# Side-chain substitutions in a minibinder for a Fusarium protein

The target is a fungal N-terminal domain-containing protein from Fusarium, and the sequence used may represent one domain of it. The site is a largely helical surface of charged, polar and hydrophobic side chains.

Target sequence: MCCTNTLRISSSLHKAALAVSKITERNSRIQQCQLDQALDIRQVVDSFDQTVDEFEVLTMHLGCATATESYFYQAQQHVYSVRLMQNDLRNTLASITDADIKFGQEMRSSYAQFLSHISCYAGDDTQALASLSTITGTFDEFNLQQHQRLTTMRDQLDSYTLVLRKIAALKHGLEEQGLI

Starting binder, 94 residues: MREIEELLEIVDELINGSDGEFERKAERMLEIVERLIEESENERIRLYYEALKDNIEMMRGMDPEERKKALKNMKLHLEIIREKLERLEERRRR

Predicted starting complex, target first:
């Protein structure tokens, strides 16, 4: 029991508390969905790790034969591109997870302050409405930023897939020529 | 890791030196690589070691000019393997 006014909560303040709770729950589901999408993309990229390693090993053999020397330089460029893209994707995922952690800390702090205020000073409808607006605005900014990061990560996956197709085409061409 | 460093030293000696010691140093490199293949617990890294073995054996059939080019490429691949081993070691400590 924080103070004498906490025993009498206005109808508006009670509605504000319910609205904050529902918004926070909705925001948590959206936040988790965004993180899950990023992790799914990372898992797709990881599923090709063996293919990339096998292609890099192929590149080592291409550099040892004059008949395949021009293919060696093409293969080197593809390996370089794939490794750069893997690193870029890991960095984007790290920024998504770091932002997720920071947002969670901010929102727990904001929600705890809101609840403490209601408990101690029931009937402050202006403070409750300001807290709701702050919570909503903070999530909207976070959600926009995470959407942009996810869009970047999807673009990175598209580029990664394109280079994987070039790798597959190069391997197929070498097999048809009997060079591998 | 000490095996990769020894391989890099041998490759540097062959790149910077005359071709006259290639067969002796190639036998030493094959000895190291065969041990790496046998002792490796990581199947993906073993693929790289097997490719190194194949490359060394192919170099025996090359003229000196082709061999130096292949040695320079092998140096790059050994540096990549060293980096992969360093990353694996970092993950084990985390």

None of these binders has been made or assayed; all structures and outcomes are computed. Each variant is compared with its parent, the best design up to that point. Substitutions always refer to the binder. The first parent is the starting design, which has no well-defined position on the target.

## E66→M and N73→A

Both substitutions remove polar groups from helix 4, where neither residue has assignable contacts. The variant shows reduced predicted binding. It also lacks a defined pose, so contacts cannot explain the decline, and the parent stays.

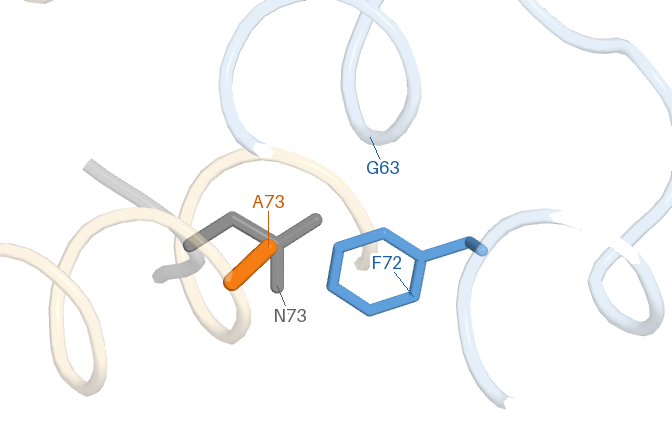
N73→A beside target G63 and F72, with the old side chain gray, the new one orange and target residues blue. Throughout, dashed lines are the polar contacts of just the one model drawn; the discussion ignores those that don't recur across predictions.

## N55→E

N55, in helix 3, has no known partner, and glutamate adds a negative charge there. There is reason to expect that N55→E weakens binding. No reliable pose emerges to show why, and the substitution is dropped.

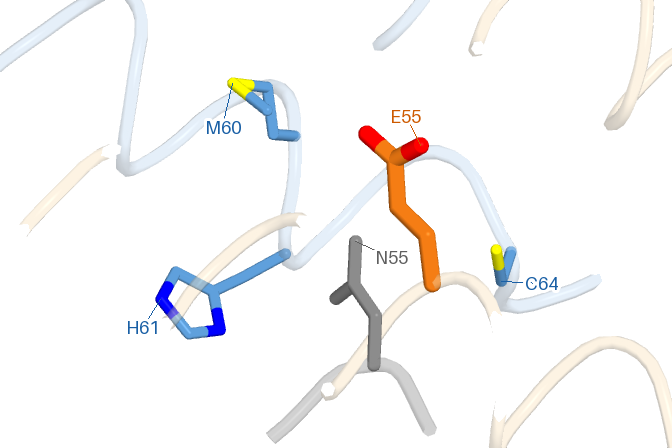
N55→E with target M60, H61 and C64.

## L52→F and E66→R

This variant enlarges L52 in helix 3 and reverses the charge of E66, both without established contacts. Given these substitutions, the binder is predicted to bind worse. Its placement remains uncertain, leaving the cause open, and neither is kept.

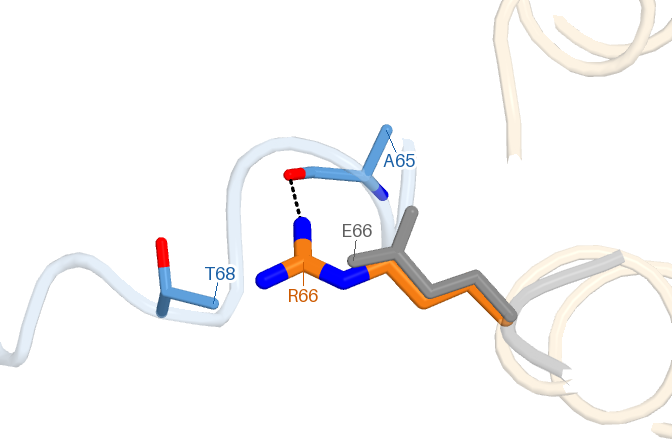
E66→R with target A65 and T68, the old binder superimposed on the new pose.

## N55→M

Here the still unplaced N55 becomes a flexible, hydrophobic methionine. The variant is predicted to bind about as well as the parent. M55 rests against target M60 and C64, a chemically sensible match that brings no clear advantage. The starting design remains the parent.

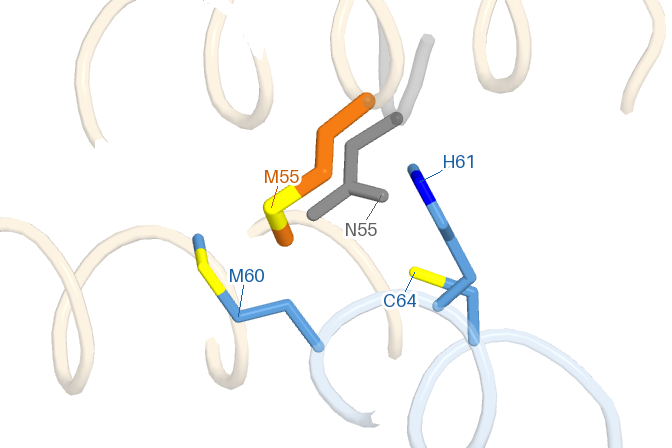
N55→M with target M60, H61 and C64.

## N73→S and L76→F

Two helix 4 residues without defined contacts change, one shrinking and the other becoming aromatic. Computationally, the variant compares favorably with the parent, and it takes its place.

The binder now has a defined pose, with S73 against target F72 and F76 against target Q76 and V79. A small residue may let the helix approach closely while the ring supplies a broad packing surface, though neither is tried alone.

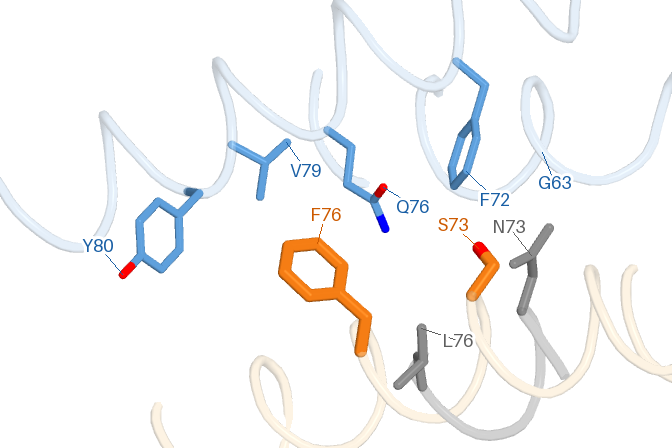
L76→F and N73→S with target G63, F72, Q76, V79 and Y80.

## E83→Q

Binder E83, in helix 4, forms a salt bridge with target R83. Glutamine keeps its shape but removes its charge. Of the two designs, the better predicted binder is the variant, by a wide margin, and it becomes the parent.

Q83 has no persistent contact, but the pose shifts. Binder L47 gains target V57, while binder Y48 hydrogen-bonds to target R83 and binder F76 packs against that arginine. The salt bridge from binder K69 to target E69 is lost, as is packing of binder F76 on target Q76 and binder H77 on target T59. The original ion pair may have held the binder in a poorer overall arrangement.

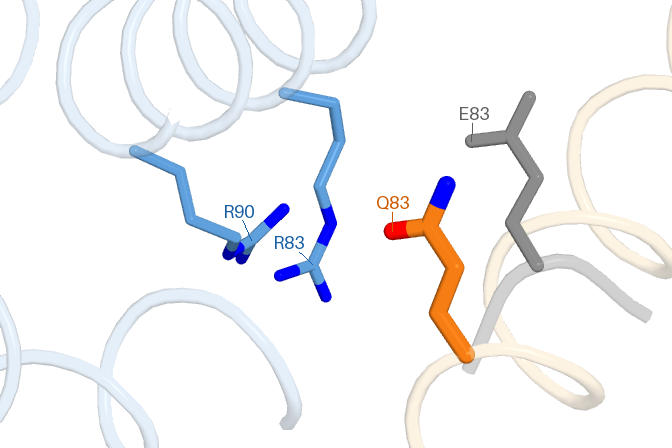
E83→Q with target R83 and R90.

## I80→L

I80, in helix 4, lies against target R83. Leucine has the same size but branches farther from the backbone. The variant shows sharply reduced predicted binding and is discarded. The defined pose disappears, suggesting that this position depends on shape as well as hydrophobicity.

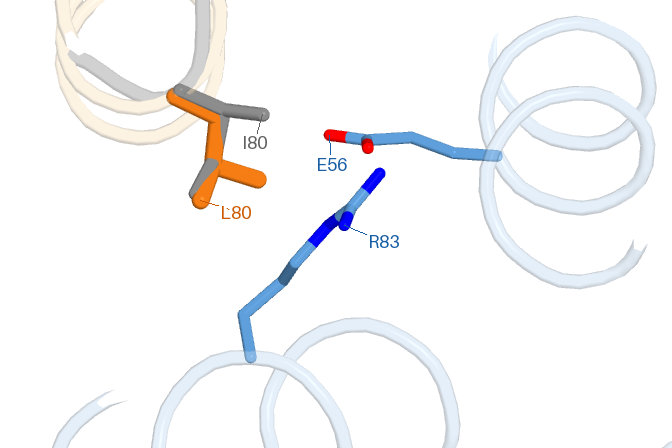
I80→L with target E56 and R83, the variant superimposed on the earlier pose.

## Y48→I, A51→E and R87→K

In helix 3, Y48 hydrogen-bonds to target D53, E56 and R83 and packs against D53, E56, V57 and M60, while A51 touches target M60 and H61. In helix 4, R87 pairs with target D49 but sits near the like charges of target R42 and R90. There is reason to expect that the three substitutions together make binding much weaker.

No reliable pose survives, and the parent stays. Isoleucine cannot make tyrosine's hydrogen bonds, and glutamate may crowd the space alanine occupied, but the effects cannot be separated.

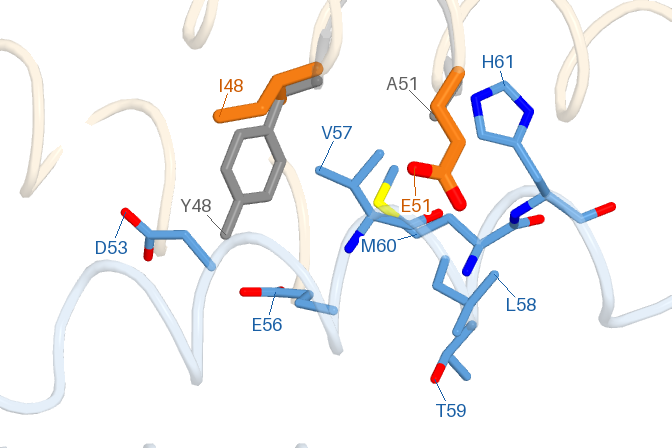
Y48→I and A51→E with target D53, E56, V57, M60 and H61, the variant superimposed on the earlier pose.

## M62→F and I80→F

Phenylalanine replaces both M62, a loop residue with no regular partner, and I80, which packs on target R83. With this pair, the binder is predicted to bind far worse, so neither is kept.

F62 only grazes target G63, F80 still meets target R83, and binder R87 gains packing on target R90. These contacts do not account for the loss, although a strict shape requirement at position 80 would also fit the leucine result.

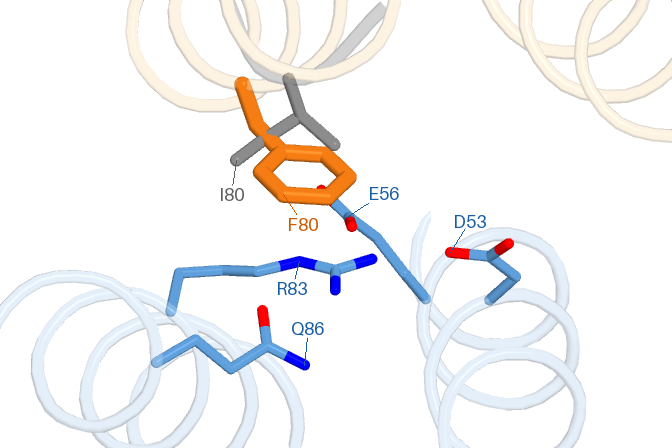
I80→F with target D53, E56, R83 and Q86.

## Y48→R and H77→G

Y48 spans target D53, E56, V57, M60 and R83. H77, in helix 4, hydrogen-bonds to target E56 and packs against E56 and M60. The variant is predicted to be a much weaker binder than the parent, which stays.

It has no dependable pose. Glycine removes a whole contacting side chain and tends to destabilize helices, while arginine may substitute poorly for a rigid ring. Either could be responsible.

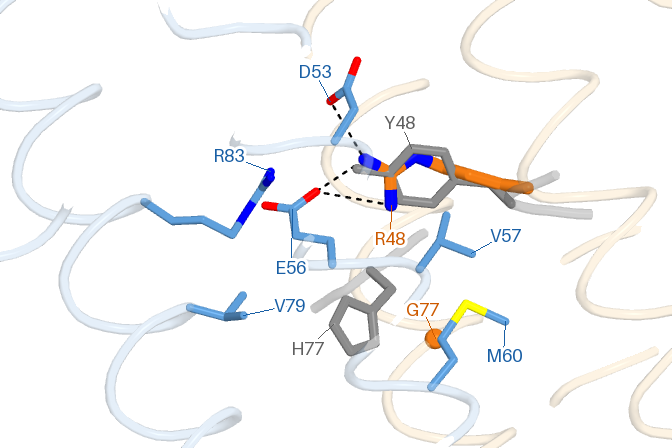
Y48→R and H77→G with target D53, E56, V57, M60, V79 and R83.

## E50→L and F76→V

E50, in helix 3, only brushes target H61, whereas F76 lies against target Y80 and R83. Computationally, the variant compares very unfavorably with the parent and is set aside. The pose is lost. Valine's shorter reach is a plausible cause, though a contribution from L50 cannot be excluded.

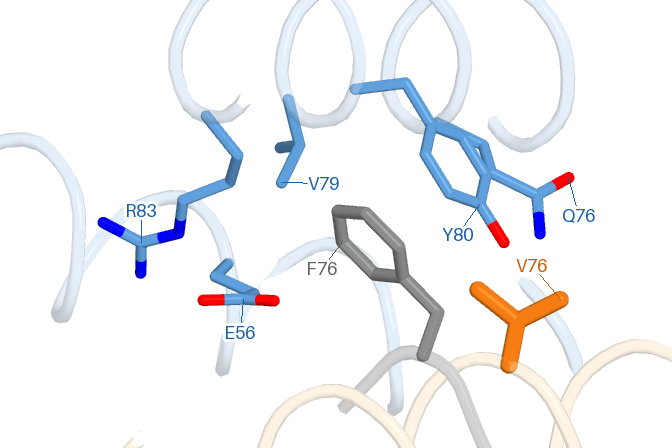
F76→V with target E56, Q76, V79, Y80 and R83.

## R87→H

R87 forms a salt bridge with target D49 while lying near target R42 and R90. Histidine is shorter and mostly uncharged. Of the two designs, the parent is predicted to be much the better binder, and it is retained.

H87 makes no lasting contact. Arginine's reach and charge apparently outweigh any repulsion from its positive neighbors.

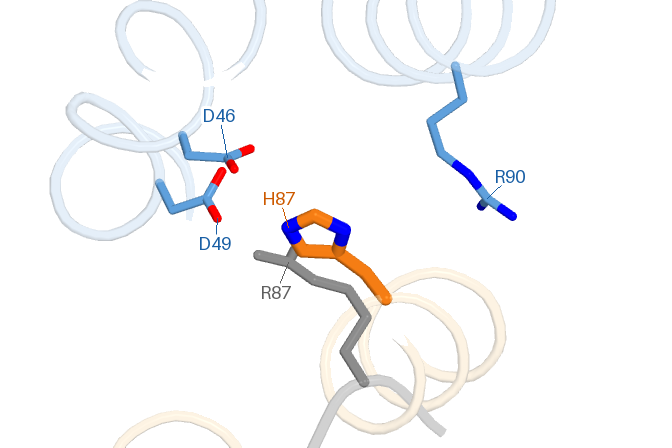
R87→H with target D46, D49 and R90.

## Y48→H

Y48 hydrogen-bonds to target D53, E56 and R83 and also covers V57 and M60. Histidine offers a smaller polar ring. The variant shows improved predicted binding and becomes the parent.

H48 keeps the hydrogen bond to target D53 and the packing on D53 and E56. As the pose shifts, binder R44 gains target D49, and binder L47 gains target D53. Binder A51 moves from target M60 and H61 to V57, and binder L52 leaves target M60. A compact ring may let helix 3 settle better while preserving a hydrogen bond. Neither isoleucine nor arginine offers that combination.

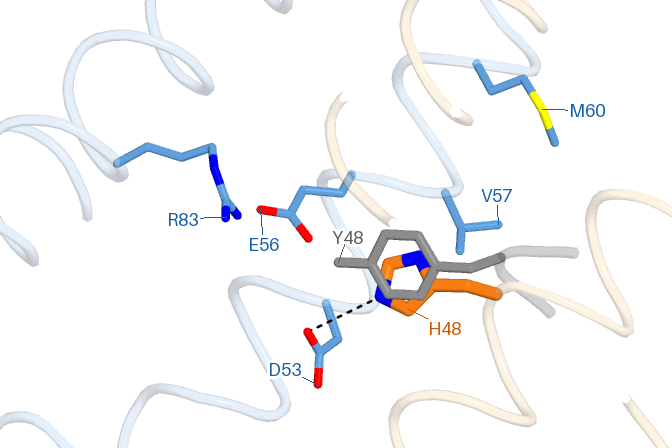
Y48→H with target D53, E56, V57, M60 and R83.

## E23→P

E23 lies in helix 2 and makes no sustained contact with the target. There is reason to expect that E23→P leaves binding about the same. Proline likewise finds no partner, consistent with a position outside the interface, and it is not adopted.

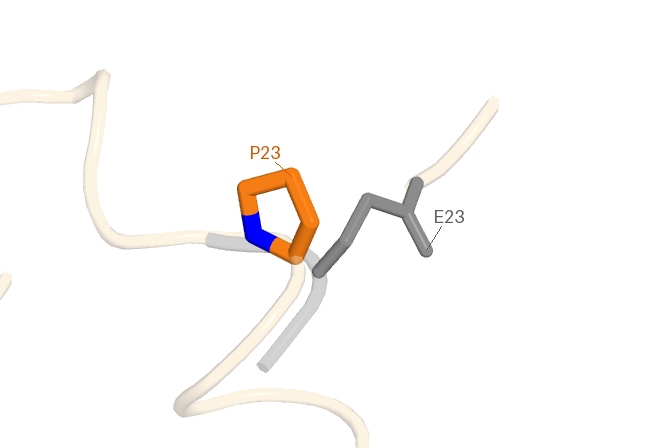
E23→P, with no target residue near enough to draw.

## V11→T, N55→T and R91→E

V11 in helix 1 and R91 in helix 4 have no regular target partners, while N55 now packs on target M60. Given all three substitutions, the binder is predicted to bind better, and they are kept.

T11 remains out of contact, T55 stays on target M60, and E91 forms a salt bridge with target R42. Binder M58 also gains target C64, and binder M74 gains target M60. Both the charge reversal and the added packing could help, but no substitution is isolated.

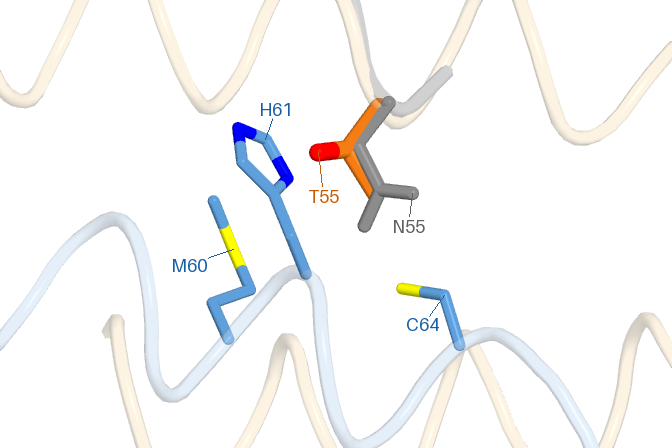
N55→T with target M60, H61 and C64.

## What the target wants from a binder

The best design carries V11→T, Y48→H, N55→T, N73→S, L76→F, E83→Q and R91→E. It has a confidently modelled interface and is predicted to bind far better than the starting design.

Final binder: MREIEELLEITDELINGSDGEFERKAERMLEIVERLIEESENERIRLHYEALKDTIEMMRGMDPEERKKALKSMKFHLEIIRQKLERLEEERRR

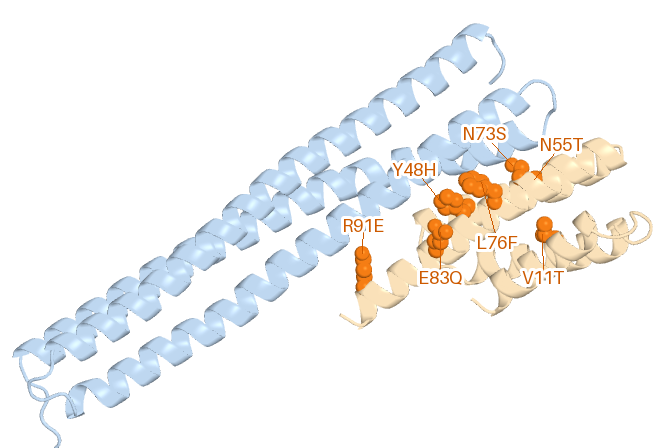
The whole final complex, with the target pale blue, the binder pale orange and side chains that differ from the start as orange spheres.

The predictions favor an interface built on binder helices 3 and 4. Small or nonpolar side chains at binder positions 51, 55, 58, 70 and 74 cover target V57, M60 and C64. Binder S73 and H77 hydrogen-bond to the target backbone at M60 and E56, respectively. An aromatic ring at binder position 76 spans target T59, Q76, V79 and Y80, and isoleucine at 80 fits against target E56, V79 and R83.

Around this core, the models favor complementary polar groups. Binder H48 hydrogen-bonds to target D53, and binder R44 and K84 pair with the acidic patch of target D49, D53 and E56. Binder K69, E91 and R94 form salt bridges with target E69, R42 and D98, respectively. Neutral glutamine is preferred at binder position 83, where it ultimately hydrogen-bonds to target R83. Long-reaching arginine is preferred at 87, where it ends up meeting target R90 and N91.

Single substitutions argue against leucine at binder position 80, glutamate at 83, histidine at 87 and, in the starting design, glutamate at 55. Combined substitutions suggest more tentatively that one should avoid shrinking F76 or H77, enlarging A51 or I80, or removing the ring at 48.